Student: How does a binder grip a site where exposed isoleucine and methionine side chains lie among acidic and basic ones? It has to cover greasy surface while giving the nearby charges water or a partner. The target is a GIY-YIG nuclease family protein from Rhodospirillales, and the design is a 74-residue minibinder.

Target: MSIFSDLSYEELAAGPPQDADWVKSPSGGFYHLLNLDPEEAGLTGVSAVYIIWHAGMRPKWVYVGRAKDLAKALHDLAGNDEIMDREIHGGLFVTWSLVREEFQDGVVSYLIENLEILVDNPEARRNKDLPIPVVIPGN

Starting design: SYLETDLNLLKRSKKRGRKPAKRILVELGQELLEDGELESFSFSEDSELSDEEFQRQVIAQFEAEYERQEAENQ

Computed backbone of the complex, before any changes:
């Protein structure tokens, strides 16, 4: 199991990047945000870390967060113009990882410290948890 | 081409009624210009045009540039 099985928080934080099993579509690519129906994808009540980026000529990471209900979080993001306006830069894509709840803030801290994220997530920015390294999506 | 892709996304976004901030449209146009996908891009985020008219004019320029490039490529 790659969702950080028996390791402690401290062992994960001090260890090498963990495989997060970032979700892919059945075709093997990542989901396009505007085409994803969170309920049909079974994301209601799903606790996860998620990351959004845009593709195109200069791909960039757009947003990172965690949610206790990923479907609700994705619906709420549709009202965030700073994120949604970037669809015109080659399309917005999303993935998530079913990281156990106790490790999610650490993973988000790692992503924010190690990736240049275009749109600030205030809750994530206030997070002071020790980072838990993970393999970045697409690696 | 990246110009074709971004033009299509921008047209679809307009059809959905989304009016991206001028700053986002300028950023896109500047990146396409710097990377040689556009020959010129003279729009500014402090334009006095409405967001809707600004978007319309950017689309029109992207369309004209794309058609010129297609004619050059046979």

Tutor: All structures here, and all verdicts on binding, are computed rather than measured. The binder meets the site with two helices and the loop between them. Each mutant is built on, and compared with, the best binder so far, which we call the working design.

Student: Binder Pro20, in that loop, rests against target Asp85 and Ile88. What does Pro20Ala do?

Tutor: It ranks worse, so proline stays. Alanine only grazes those residues, and binder Glu27 and Glu31 lose their salt bridges to target Lys60. Target Met57 also trades binder Leu32 for Glu37. Proline's rigid ring may both cover surface and position the next helix.

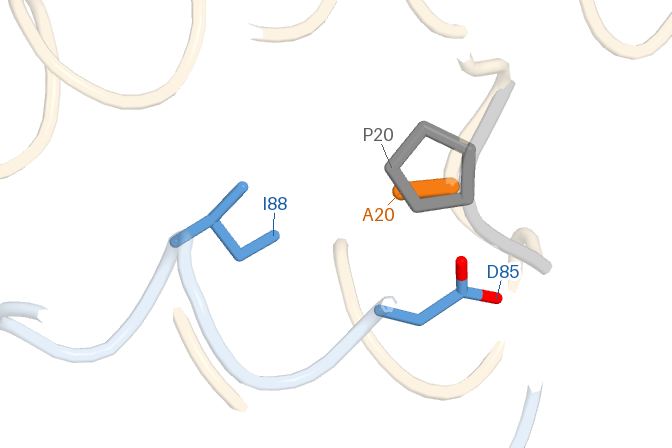
Pro20Ala, with the old side chain gray, the new one orange, and target Asp85 and Ile88 blue. Dashes in these pictures mark polar contacts in a single prediction; some don't hold up in repeat predictions, and the text doesn't count them.

Student: And Ala21Ser with Asp35Glu? Ala21's loop backbone hydrogen-bonds to target Asp85, while Asp35, in helix 2, touches target Met57 and pairs with Arg58.

Tutor: The ranking holds about level, and neither is kept. Ser21 loses the hydrogen bond, while Glu35 keeps its partners and leans on Arg58. Binder Glu31 gains hydrogen bonds as Leu25 and Glu27 lose contacts, so gains may offset losses.

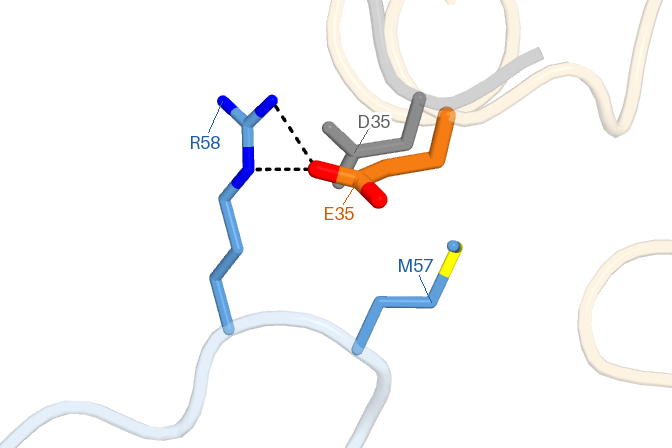
Asp35Glu beside target Met57 and Arg58.

Student: What about Arg12Glu with Ser13Ala, in helix 1? Arg12 has no lasting target contact, and Ser13 just brushes target Ile88.

Tutor: This mutant ranks better and becomes the working design. Contacts at both positions are unchanged and don't explain it. Alanine's preference for helices or the altered charge might help, but neither mutation can be credited alone.

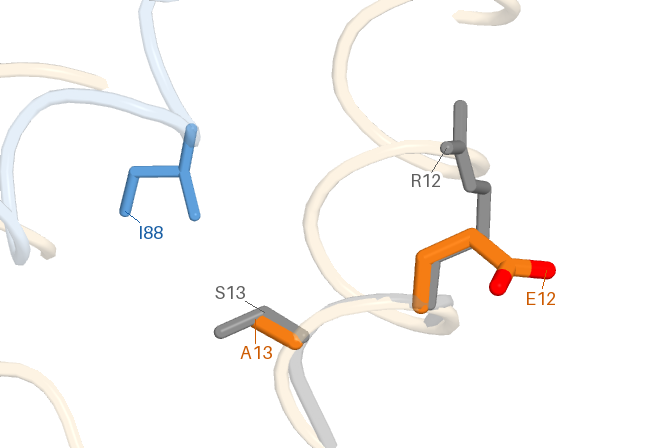
Ser13Ala and Arg12Glu, shown with target Ile88.

Student: Leu9, in helix 1, lies against target Ile88 and Gly90. How does Leu9Asn fare?

Tutor: It ranks lower and is dropped. Asparagine still reaches Ile88 but loses Gly90. A polar amide probably covers this patch less well than leucine.

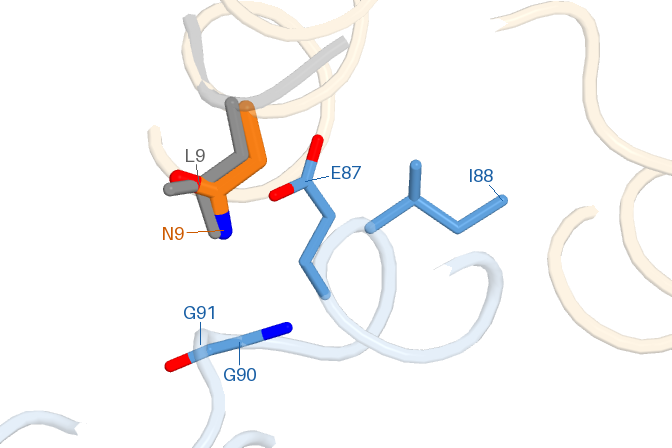
Leu9Asn near target Glu87, Ile88, Gly90 and Gly91.

Student: Glu34, in helix 2, forms a salt bridge with target Arg58. What happens with Glu34Gln?

Tutor: It is predicted to be tolerated, without a gain, so Glu34 remains. Glutamine hydrogen-bonds to Arg58, suggesting that a neutral polar partner suffices here.

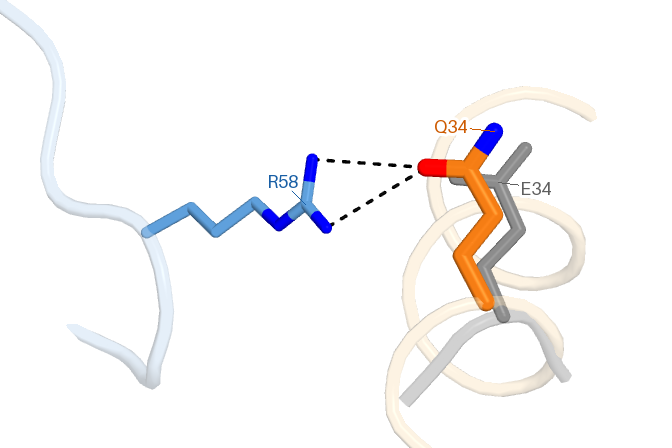
Glu34Gln beside target Arg58.

Student: Take Asp6Met with Glu37Phe. Asp6, in helix 1, hydrogen-bonds to the backbone of target Gly90, and Glu37, in a loop, skims target Met57.

Tutor: The pair ranks about the same and isn't adopted. Met6 lies against Gly90, Phe37 settles on Met57, and binder Tyr2 gains a hydrogen bond to Met57's backbone. These may make up for the lost bond.

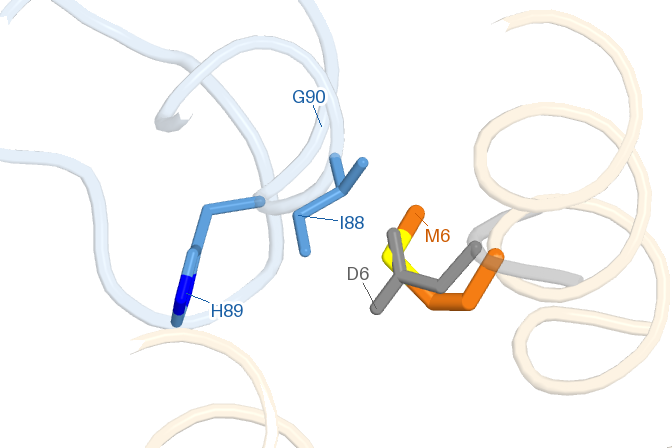
Asp6Met near target Ile88, His89 and Gly90.

Student: Glu31, in helix 2, touches target Arg58 and forms a salt bridge with Lys60. What of Glu31Lys?

Tutor: It ranks worse, so glutamate stays. Lys31 touches Arg58 and hydrogen-bonds to target His89, but the salt bridge is gone, as is binder Asp6's bond to target Gly90. A positive charge likely suits this basic patch poorly.

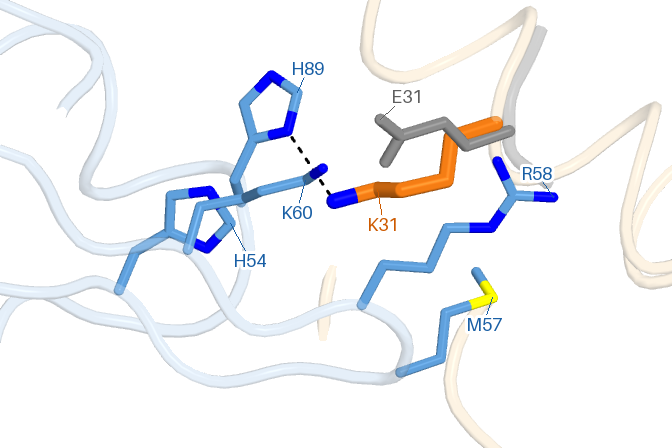
Glu31Lys among target His54, Met57, Arg58, Lys60 and His89.

Student: How about Leu10Asp with Arg23Tyr? Leu10, in helix 1, contacts target Ile88. Arg23, in helix 2, pairs with target Glu82 in this design but sits near the similarly charged Arg86.

Tutor: The mutant ranks far worse and is discarded. It can't be placed reliably on the target, so its contacts are unknown. A carboxylate against Ile88 could be costly, though Arg23Tyr may contribute too.

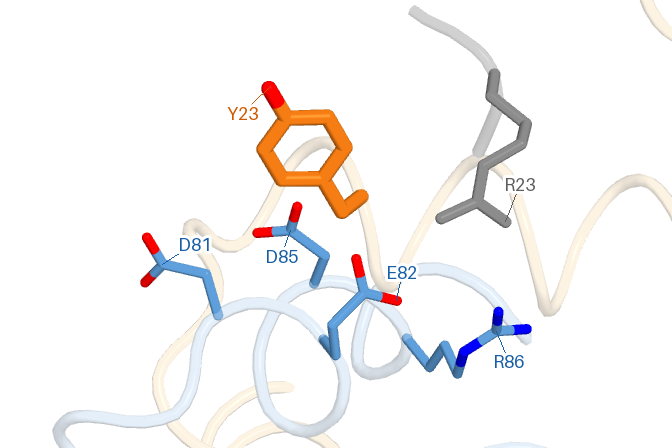
Arg23Tyr, overlaid on the working design's pose, with target Asp81, Glu82, Asp85 and Arg86.

Student: Back at Leu9, against target Ile88 and Gly90, what does Leu9Pro do?

Tutor: It is predicted to be severely damaging, and leucine stays. No dependable binding arrangement emerges. Proline lacks the backbone hydrogen that a helix needs for its internal bonds, so it may distort helix 1 besides removing leucine's contacts.

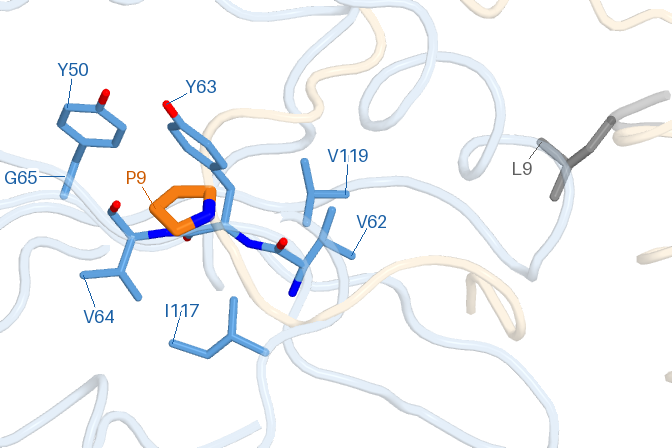
Leu9Pro, overlaid on the working design's pose, with target residues including Tyr50, Val62, Tyr63 and Val64.

Student: And Leu10Val with Leu25Phe? These leucines reach target Ile88 from helices 1 and 2.

Tutor: Together they are predicted to be tolerated, with no advantage to carry forward. Both replacements still contact Ile88, suggesting some freedom of size among hydrophobic side chains.

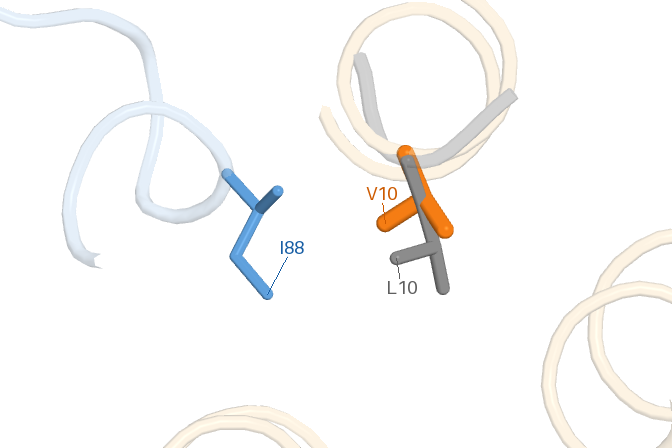
Leu10Val beside target Ile88.

Student: What about Leu10Lys, at that same contact with target Ile88?

Tutor: That ranks far lower, so Leu10 remains, and the mutant's placement is uncertain. Considered with the valine and aspartate mutants, this suggests the position needs nonpolar surface, since burying a charge means stripping away its water.

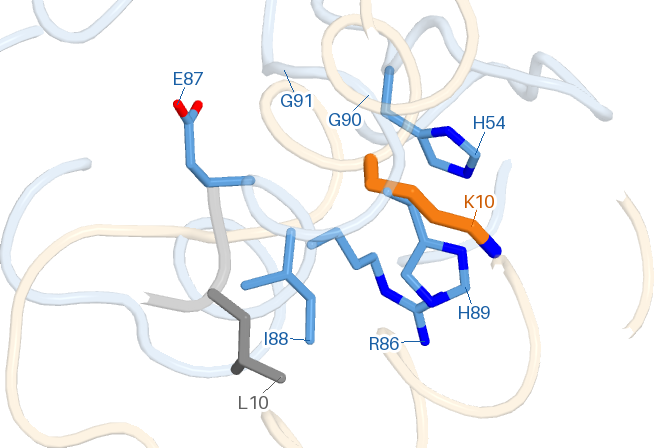
Leu10Lys, overlaid on the working design's pose, with target His54 and Arg86 through Gly91.

Student: Consider Glu31Phe with Asp35Glu. Glu31 touches target Arg58 and pairs with Lys60, while Asp35 touches target Met57 and pairs with Arg58.

Tutor: The combination is predicted to destabilize the complex and is set aside. Phe31 lies against target Arg58 and His89 but cannot pair with Lys60, while Glu35 keeps its bridge. Asp35Glu appeared in a tolerated mutant, so the lost Lys60 bridge is the likelier cause, though it isn't isolated.

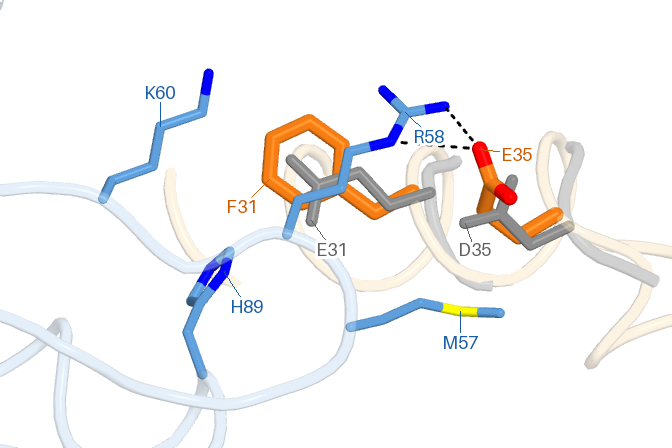
Glu31Phe and Asp35Glu with target Met57, Arg58, Lys60 and His89.

Student: What follows from Tyr2Met with Pro20Asn? Tyr2, in helix 1, covers target Gly56 and Met57, and Pro20 meets target Asp85 and Ile88.

Tutor: This mutant ranks much worse, and neither mutation is kept. There is no trustworthy model of its interface. Losing the aromatic ring, loosening the loop, or both could be responsible.

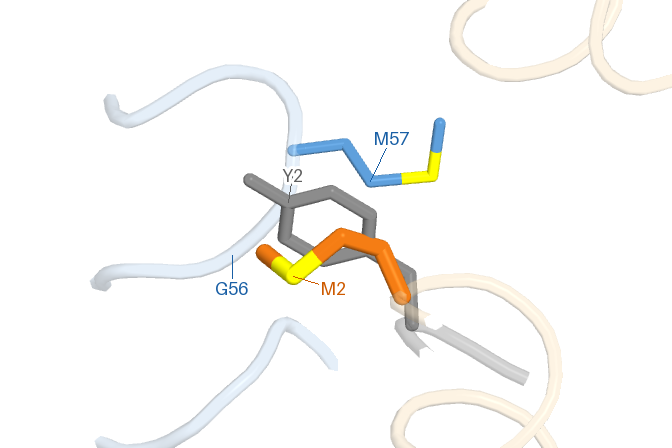
Tyr2Met with target Gly56 and Met57.

Student: Leu28, in helix 2, sits against target Ile88 and His89. How does Leu28Lys compare?

Tutor: It is predicted to destabilize the complex greatly, so leucine stays. Lysine keeps His89 but loses Ile88. Binder Asp6's bond to target Gly90 and binder Glu31's bridge to target Lys60 also vanish, so a charge here may unsettle both helices' contacts.

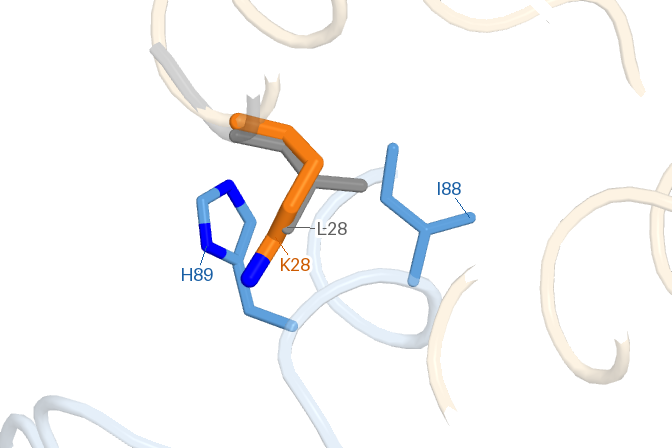
Leu28Lys beside target Ile88 and His89.

Student: And Arg18Lys with Leu28Thr? Arg18, in the loop, bridges to target Asp81 and Asp85 and touches Met84, while Leu28 meets target Ile88 and His89.

Tutor: The pair ranks far lower and is dropped, with no reliable placement. Lysine may span the acids less well than arginine's broad tip, and threonine may be too short and polar for Ile88. Their effects can't be separated.

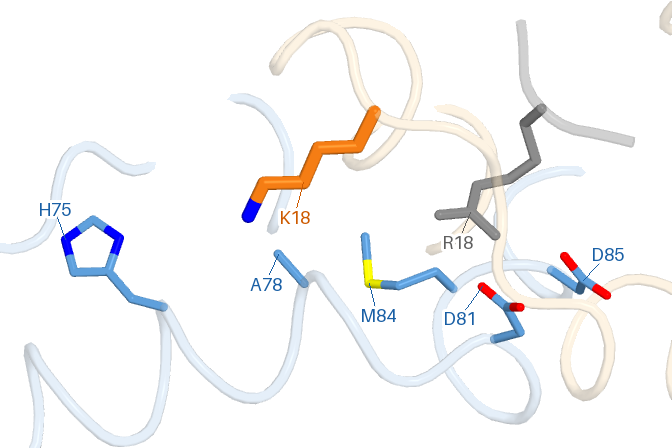
Arg18Lys, overlaid on the working design's pose, with target His75, Ala78, Asp81, Met84 and Asp85.

Student: Asp6 hydrogen-bonds to the backbone of target Gly90. What does Asp6Asn do?

Tutor: It is predicted to be advantageous and joins the working design. Asn6 bonds instead to the backbone of target Ile88 and His89. An amide can donate hydrogen bonds as well as accept them, which probably suits exposed backbone. Removing the charge may not be enough, since the mutant containing Met6 only held level.

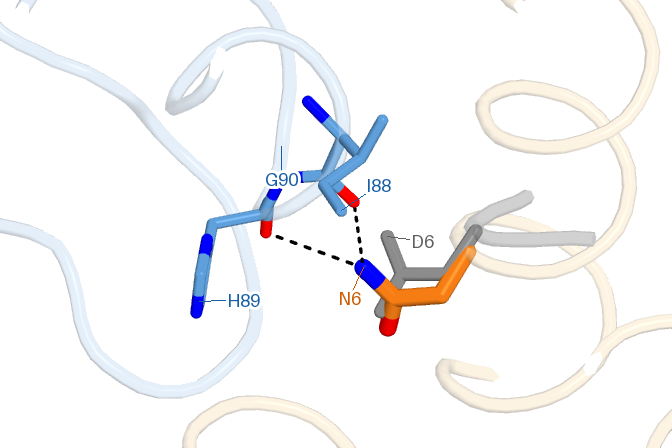
Asp6Asn near target Ile88, His89 and Gly90.

Student: Ala13, in helix 1, makes only glancing contact with target Ile88. What about Ala13Trp?

Tutor: It ranks far worse, and alanine stays. The binding arrangement becomes uncertain. Serine and alanine both fit here, so tryptophan probably needs more room than there is.

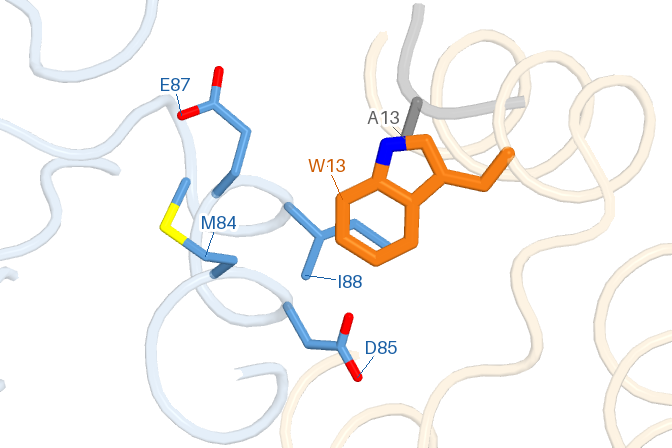
Ala13Trp with target Met84, Asp85, Glu87 and Ile88.

Student: Arg23 lies close to the positive charge of target Arg86. How does Arg23His fare?

Tutor: Its rank is essentially unchanged, so Arg23 remains. Histidine only brushes target Glu82 and Arg86. Any relief from repulsion may be small, or offset by having so little contact.

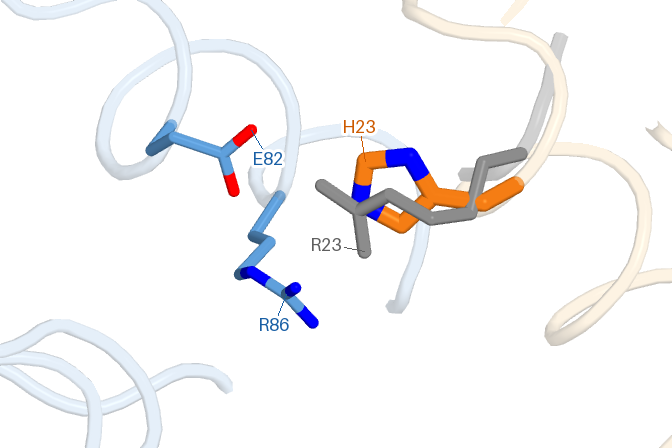
Arg23His near target Glu82 and Arg86.

Student: Which design ranks highest overall?

Tutor: The one carrying Arg12Glu, Ser13Ala and Asp6Asn. It ranks far better than the start, and its interface is predicted with confidence.

Final design: SYLETNLNLLKEAKKRGRKPAKRILVELGQELLEDGELESFSFSEDSELSDEEFQRQVIAQFEAEYERQEAENQ

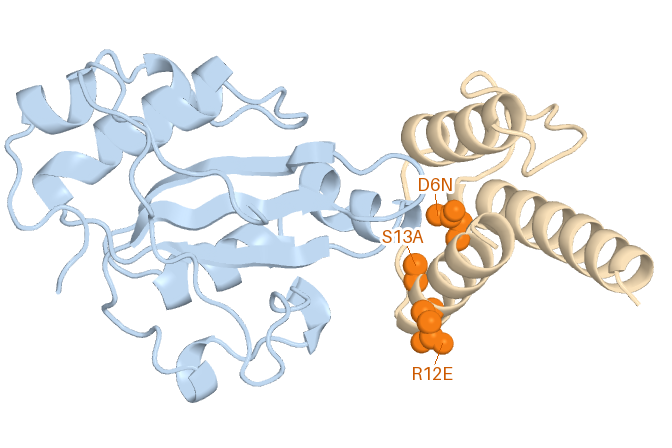
The final complex, with the target pale blue, the binder pale orange, and side chains that differ from the start as orange spheres.

Student: So what does this target want from a binder?

Tutor: The predictions favor a nonpolar collar around target Ile88, formed by binder Leu9, Leu10, Pro20, Ile24, Leu25 and Leu28, with a small residue at 13. Valine at 10 and phenylalanine at 25 are tolerated together.

Around that collar, they favor asparagine at binder position 6 for the target's backbone and an acid at 31 for target Lys60, while 34 can meet target Arg58 with an acid or an amide. The modelled interface also has binder Arg18 on target Asp81 and Asp85, and binder Tyr2, Leu32 and Asp35 on target Met57, though no mutant isolates their worth.

In the binder, the predictions argue against lysine at 10 or 28, asparagine or proline at 9, great bulk at 13, and giving up Pro20 or the acid at 31.